# Nanobody mutations against a Rhodococcus three-helix bundle protein

The target was a three-helix bundle dimerization domain-containing protein from an unclassified Rhodococcus.

Target sequence, possibly a single domain: MSPEEEQRQIKLVVDRLSLRYPEKTYAQVSDAVARAYGGFAGGRIRDFIPLLVERHADQELARAVVPVRP

Starting nanobody, numbered sequentially: DVQLVESGGGSVQAGGSLRLSCAASGKTLRKSVVGWFRQAPGKEREGVAAGFSSTGRTYYADSVKGRFTVSLDNAENTVYLQMNSLKPEDTALYYCAATDYDDSDYDGGNQFAYWGQGTQVTVSS

Backbone model:
Amino acid sequence: MSPEEEQRQIKLVVDRLSLRYPEKTYAQVSDAVARAYGGFAGGRIRDFIPLLVERHADQELARAVVPVRP
Amino acid sequence: DVQLVESGGGSVQAGGSLRLSCAASGKTLRKSVVGWFRQAPGKEREGVAAGFSSTGRTYYADSVKGRFTVSLDNAENTVYLQMNSLKPEDTALYYCAATDYDDSDYDGGNQFAYWGQGTQVTVSS
Repeated sequence: MSPEEEQRQIKLVVDRLSLRYPEKTYAQVSDAVARAYGGFAGGRIRDFIPLLVERHADQELARAVVPVRP
Repeated sequence: DVQLVESGGGSVQAGGSLRLSCAASGKTLRKSVVGWFRQAPGKEREGVAAGFSSTGRTYYADSVKGRFTVSLDNAENTVYLQMNSLKPEDTALYYCAATDYDDSDYDGGNQFAYWGQGTQVTVSS
């Protein structure tokens, strides 16, 4: 997979997770994906990076702290 | 103790089909990303297909998209790779691999921690 295709696939992860977590803003989802993607910057095996990133970002978004209501 | 055992490799003519199996013991694959890799003589190992059972997401290399399907049987703790419309270029040693998992942390998905021994797939013209 080319670096350009990897980046394109990461953008698709943001789109999919935005649909999965409609209560989150696009920015919140995009930030979670960016954090997960950054965690693989030094990874030697990159063939499935978008799937690994999706798994990690999904776990983060599912565990988001429930806001305290005033 | 985690073990991955591949089976189902063999010889087939171009256009044929094979189904590879990867049976896991010692750990459930339900929380892992499970991937299939292949390596032909003189070439770098490449990722072919992978899946994450918890979300149902899959990924395929462009060279196999539309021809290969990855699936997981949680009851059998086994991952399958259905390979259709095989080409001579698919000739390789095929490995299954699985990530370790952590159900509580955000330190990133790990590189593939467990690897099978490989099963040979040979596609003749």

All structures and binding effects described here were predicted by computation rather than measured.

## 1. Binder positions 57 and 99

R57->F + T99->F left predicted binding essentially unchanged, so the starting nanobody remained the template, the best design so far. In CDR2, R57 had formed a salt bridge with target E54 but lay near the like charge of target R16. Phenylalanine removed both attraction and repulsion, which may have cancelled out, and rested against target R20, E54, R55 and D58. In CDR3, F99 made fuller contact with target L52.

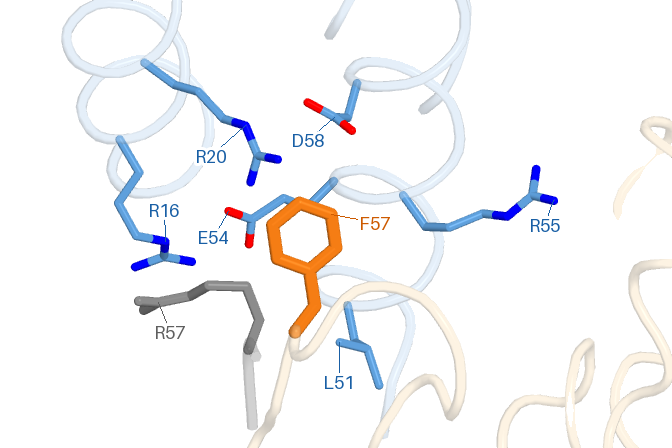
R57->F beside target R16, R20, E54, R55 and D58, with the old side chain gray, the new one orange and target residues blue. These views use one predicted model apiece and draw its polar contacts as dashes; the text follows the consensus of the predictions, so the two can differ.

## 2. Binder positions 57 and 104

Predicted affinity increased with R57->T + S104->D, and this design became the template. T57 hydrogen-bonded to both target R16 and E54 and touched target L51. A small, neutral hydroxyl plausibly suited these opposite charges better than arginine had. D104, in CDR3, only grazed target H56 and Q59, although its contribution could not be separated.

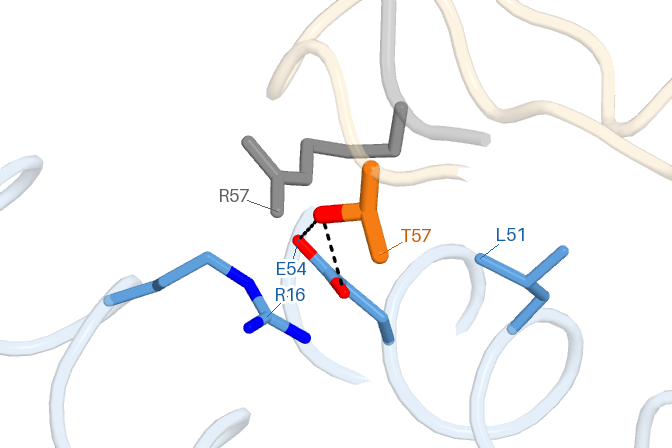
R57->T with target R16, L51 and E54.

## 3. Binder positions 51, 58 and 112

G51->L + T58->S + F112->S reduced predicted binding and was discarded. F112, in CDR3, had covered the hydrophobic target residues I45, F48 and L52, whereas serine scarcely reached the target. The CDR2 mutations lost only marginal contacts with target L51. The nanobody shifted, and removal of the aromatic ring was a plausible, though unisolated, cause.

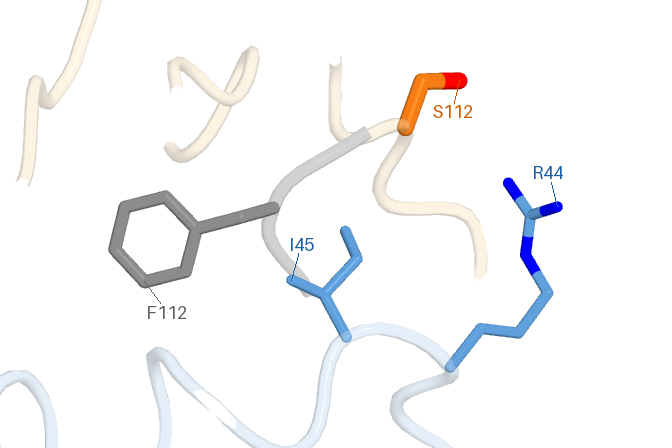
F112->S near target R44 and I45, with the old binder superimposed on the new pose.

## 4. Binder positions 33, 100 and 106

With V33->P + D100->W + Y106->T, predicted affinity decreased and the template was retained. P33 preserved the CDR1 contacts with target L51, L52 and R55. In CDR3, W100 found no stable partner, and T106 lost the tyrosine's contacts with target A36, G39, F40 and H56. The pose moved, perhaps because of proline's rigidity or tryptophan's bulk.

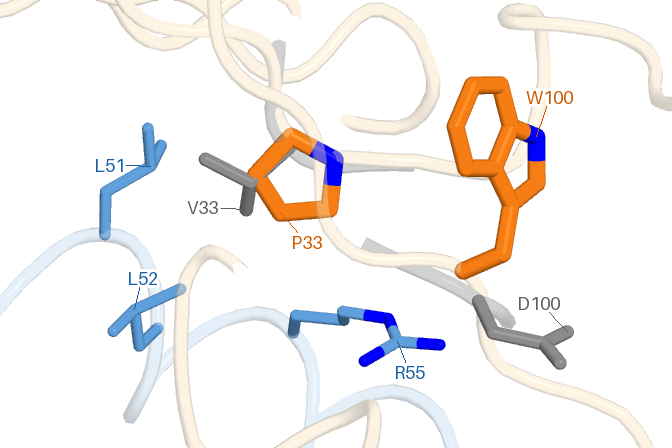
V33->P + D100->W with target L51, L52 and R55.

## 5. Binder position 51

The single mutation G51->R sharply reduced predicted binding and was rejected. Glycine had only brushed target L51, yet the variant had no reliable bound pose. A long, charged side chain may have disturbed the base of CDR2 or crowded the interface.

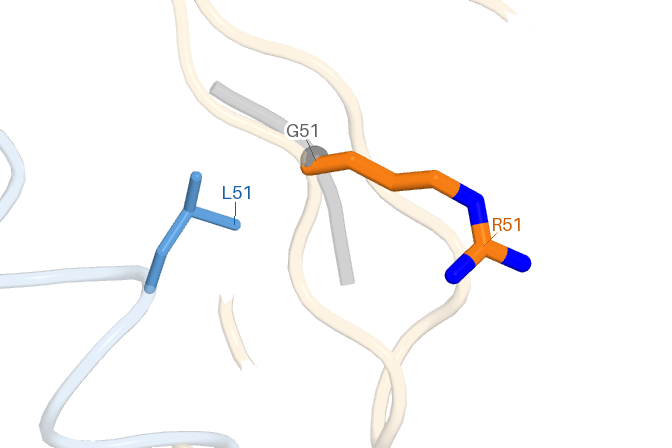
G51->R near target L51, with the variant superimposed on the earlier pose.

## 6. Binder positions 35, 50 and 112

G35->H + A50->K + F112->L caused a large decrease in predicted affinity and was not kept. No dependable pose emerged. All three original residues had bordered target F48, G35 only loosely. Added bulk and charge probably suited this hydrophobic patch poorly, but the lost ring at position 112 could also have mattered.

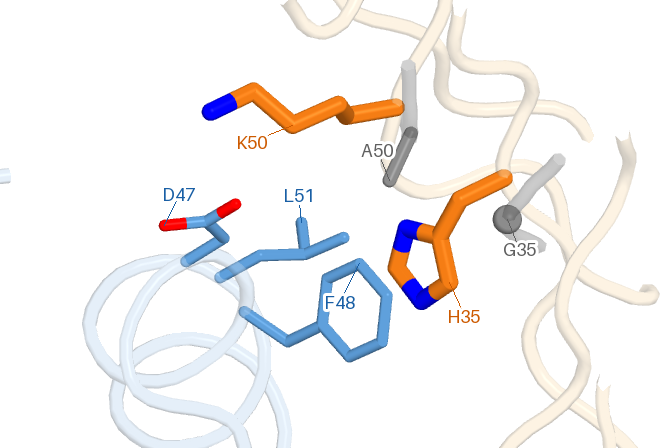
A50->K + G35->H near target D47, F48 and L51.

## 7. Binder positions 106 and 111

Predicted binding was about the same after Y106->S + Q111->K, and the template stood. Both CDR3 positions disengaged, giving up the tyrosine's contacts around target F40 and H56 and the glutamine's with target F40 and L52. Binder N110 reached target F40, perhaps compensating. Y106 therefore appeared dispensable in this setting.

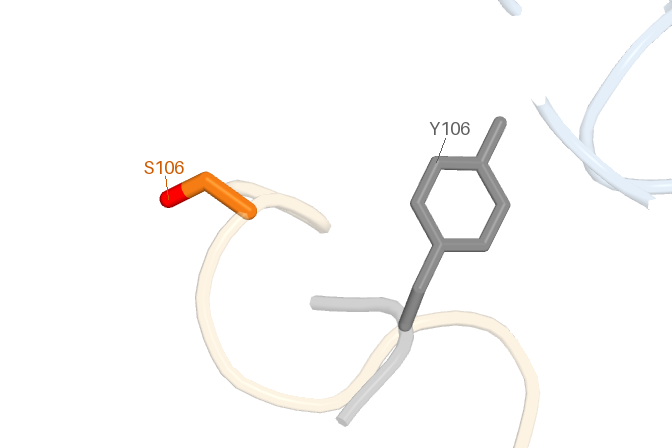
Y106->S, with the old binder superimposed on the new pose and no target residue near enough to draw.

## 8. Binder positions 33, 54 and 108

V33->E + S54->Q + G108->H made little difference to predicted affinity and was not adopted. E33 kept valine's contacts and added a salt bridge to target R55, while H108 met target F40. However, Q54 lost the backbone hydrogen bond to target R20, and binder T55 lost its bond to target E54. Gains and losses may have balanced.

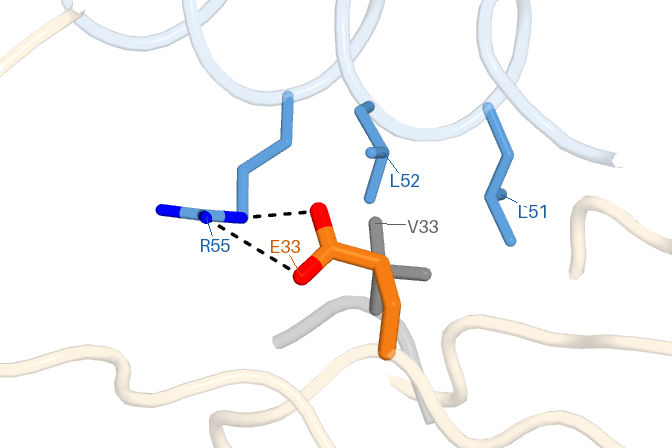
V33->E with target L51, L52 and R55.

## 9. Binder position 52

F52->L alone improved predicted binding and was carried forward. Leucine stayed against target E54 and R55 but no longer touched target D58, which binder T55 now contacted. The backbone of binder D100 gained a hydrogen bond to target R55, while that of Y101 lost one to target Q59. The smaller side chain may have let the loops settle better around R55.

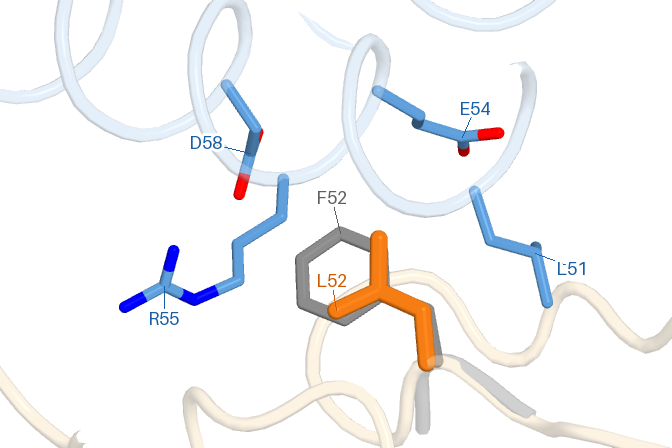
F52->L with target L51, E54, R55 and D58.

## 10. Binder positions 59, 100 and 102

Y59->F + D100->G + D102->L increased predicted affinity, giving a new template. In CDR2, F59 retained target M1, F48 and L51 and added Q9. G100 kept the backbone bond to target R55. Where D102 had hardly made contact, leucine lay along target R55, H56 and Q59, and its backbone bonded to H56. Binder D105 also formed a salt bridge with target R55. Closer CDR3 packing probably helped, though no mutation was tested alone.

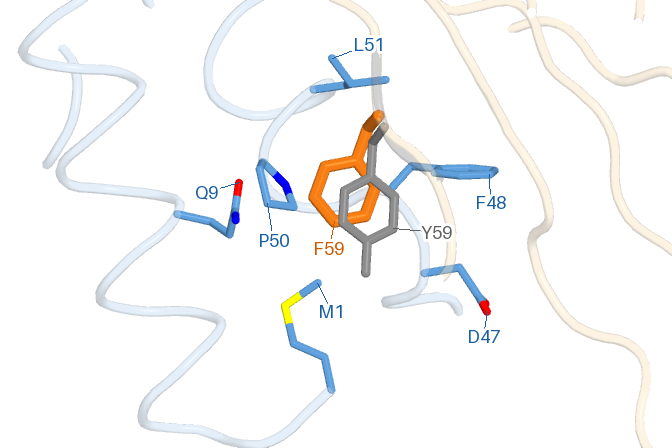
Y59->F with target M1, Q9, F48, P50 and L51.

## 11. Binder positions 31, 108 and 109

Predicted binding was improved by K31->N + G108->V + G109->W, which were all incorporated into the template. In CDR1, N31 kept the backbone bond to target R55 and added a hydrogen bond to target Q59. The CDR3 glycines had only skimmed target R44, but V108 contacted target F40, I45 and L52, and W109 covered I45. Burying this hydrophobic surface may have outweighed framework F37's lost contacts with target I45 and D47.

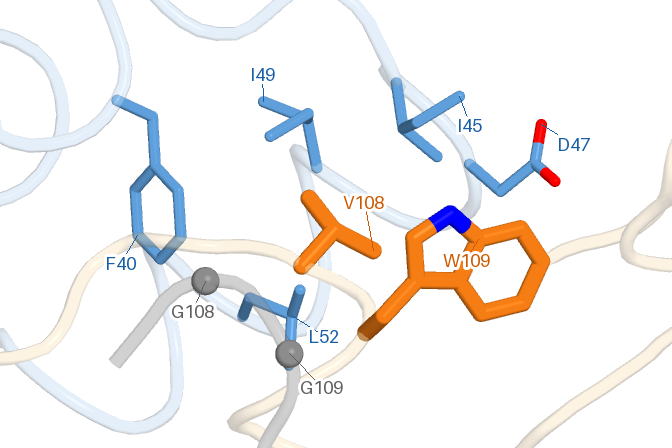
G108->V + G109->W with target F40, I45 and L52, the old binder superimposed on the new pose.

## 12. Binder positions 31, 57 and 99

Predicted affinity decreased steeply with N31->K + T57->R + T99->I, so the template was kept. K31 lost the hydrogen bond to target Q59, and I99 lacked the hydroxyl that could bond to target R55. R57 regained its salt bridge to target E54 but again approached target R16. Together with design 2, this suggested a preference for threonine at position 57.

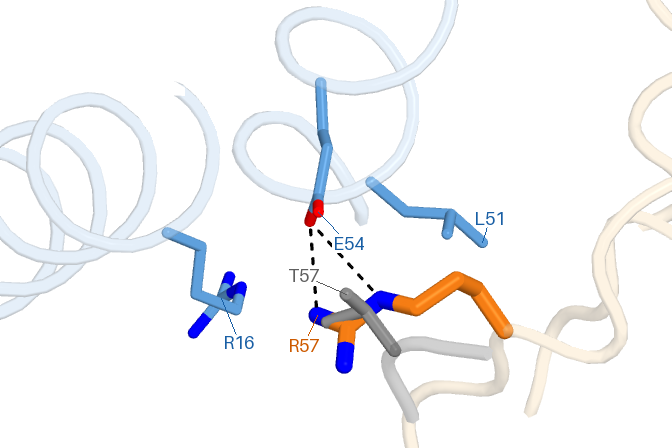
T57->R with target R16, L51 and E54.

## 13. Binder positions 55, 59 and 112

T55->K + F59->N + F112->V greatly reduced predicted binding and was set aside. The complex could not be placed with confidence. T55 had bonded to target E54 beside target R20, where lysine might be repelled. The other mutations removed both phenylalanine rings from target F48, probably weakening the hydrophobic center of the interface.

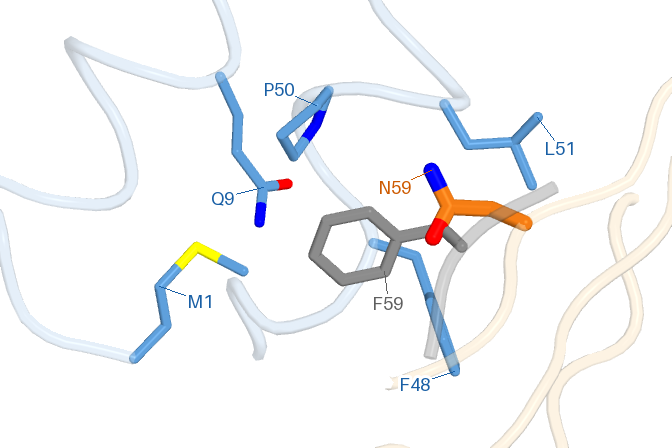
F59->N with target M1, Q9, F48, P50 and L51.

## 14. Binder positions 32, 50 and 103

A large decrease in predicted affinity followed S32->T + A50->Y + D103->N, leaving the template in place. Positions 32 and 103 remained peripheral. Y50 touched target L51 as well as F48, but framework G47 lost its backbone bond to target D47, and binder V108 left target F40. As with lysine in design 6, a large residue at position 50 may have wedged the surfaces apart.

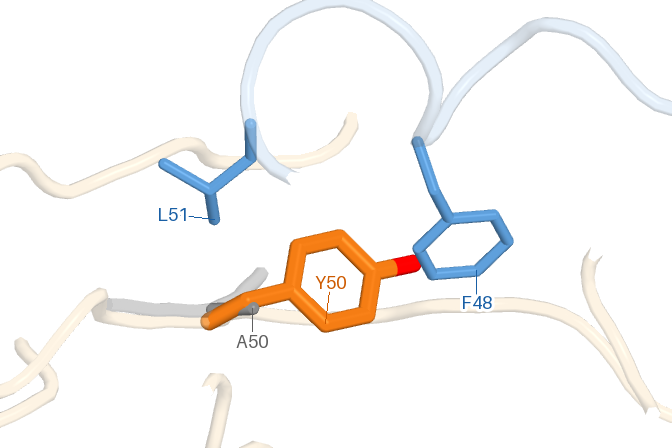
A50->Y with target F48 and L51.

## 15. Binder positions 31, 52 and 55

N31->I + L52->S + T55->Y was dropped because predicted binding was strongly reduced. I31 lost the hydrogen bonds to target R55 and Q59, and S52 no longer reached target E54 or R55. Y55 lay against target E54, R55 and D58 but lacked threonine's bond to E54. Its added surface apparently could not replace these interactions.

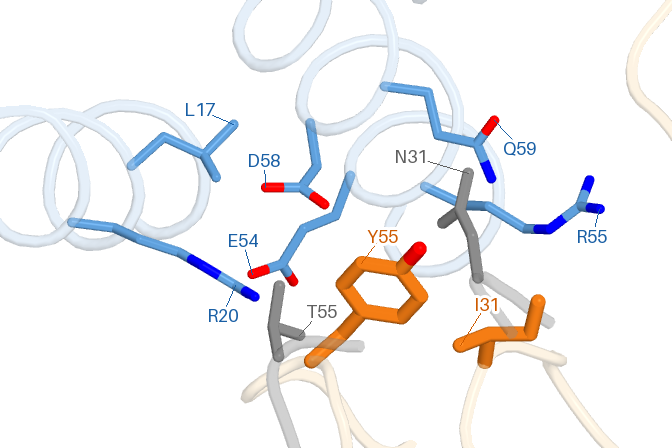
T55->Y + N31->I with target R20, E54, R55, D58 and Q59.

## 16. Binder positions 52, 100 and 106

For L52->V + G100->L + Y106->W, predicted affinity decreased substantially, and the template was unchanged. In a shifted pose, V52 exchanged target E54 for L51, L100 lost the backbone bond to target R55, and W106 kept only a faint contact with target H56. Like tryptophan in design 4, leucine may have been too bulky at position 100.

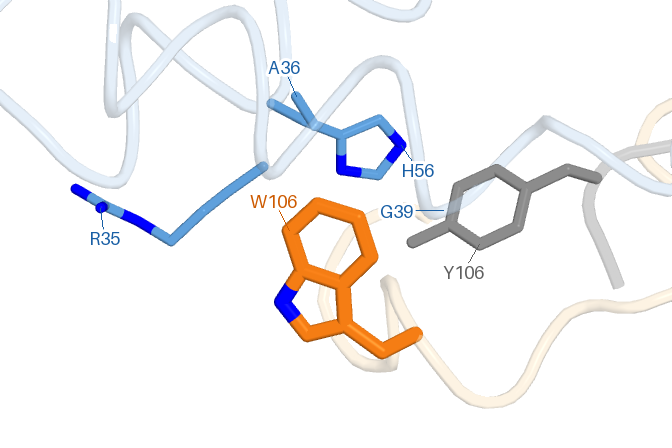
Y106->W near target A36, G39 and H56, with the old binder superimposed on the new pose.

## 17. Binder positions 100, 106 and 109

G100->S + Y106->F + W109->R reduced predicted binding and was not retained. S100 preserved the backbone bond to target R55, and F106 kept the tyrosine's contacts while adding target A36. R109, however, abandoned target I45, and binder T99 lost its hold on target R55. Either loss could have contributed.

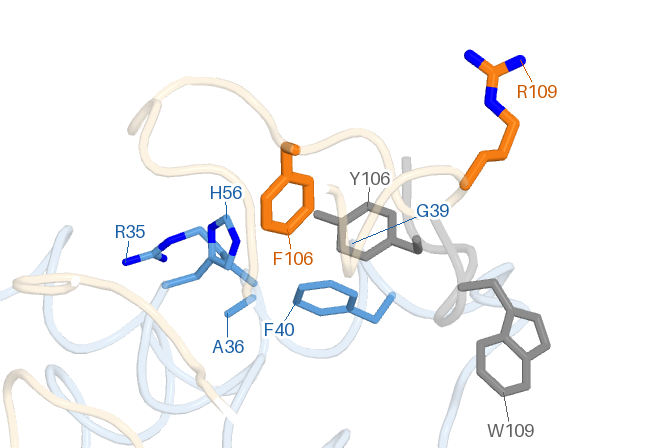
Y106->F + W109->R with target A36, G39, F40 and H56, the old binder superimposed on the new pose.

## The best design and the target's preferences

Design 11 was best overall, with a confidently modelled interface and far higher predicted affinity than the starting nanobody. It carried K31->N + F52->L + R57->T + Y59->F + D100->G + D102->L + S104->D + G108->V + G109->W.

Final sequence: DVQLVESGGGSVQAGGSLRLSCAASGKTLRNSVVGWFRQAPGKEREGVAAGLSSTGTTFYADSVKGRFTVSLDNAENTVYLQMNSLKPEDTALYYCAATGYLDDDYDVWNQFAYWGQGTQVTVSS

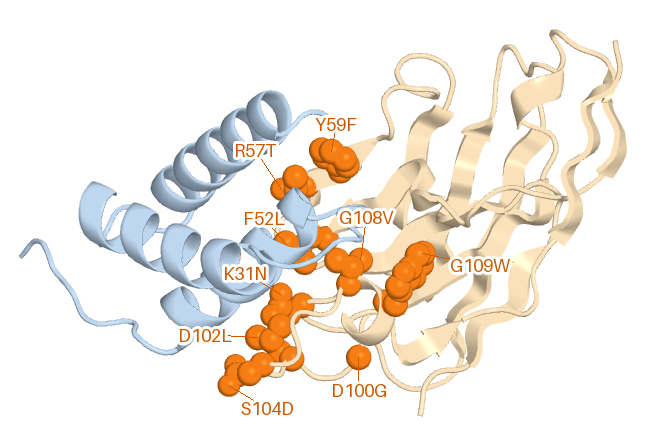
The final complex, with the target pale blue, the binder pale orange and side chains differing from the start as orange spheres.

The predictions favored hydrophobic cover for target F40, I45, F48, L51 and L52, supplied by binder V33, F59, V108, W109 and F112. Along the target's polar helical surface they favored compact, neutral hydrogen-bonding residues: binder T57 at target R16 and E54, S54 and T55 near target R20 and E54, and N31 and T99 at target R55, with N31 also reaching Q59. Leucines at binder positions 52 and 102 flanked target R55.

The predictions disfavored bulk at binder positions 50, 51 and 100, positive charge near target R16 or R20, and loss of the aromatic residues at binder positions 59, 109 and 112. Only F52->L and G51->R were tested singly, so the other preferences remained inferences from combined mutations.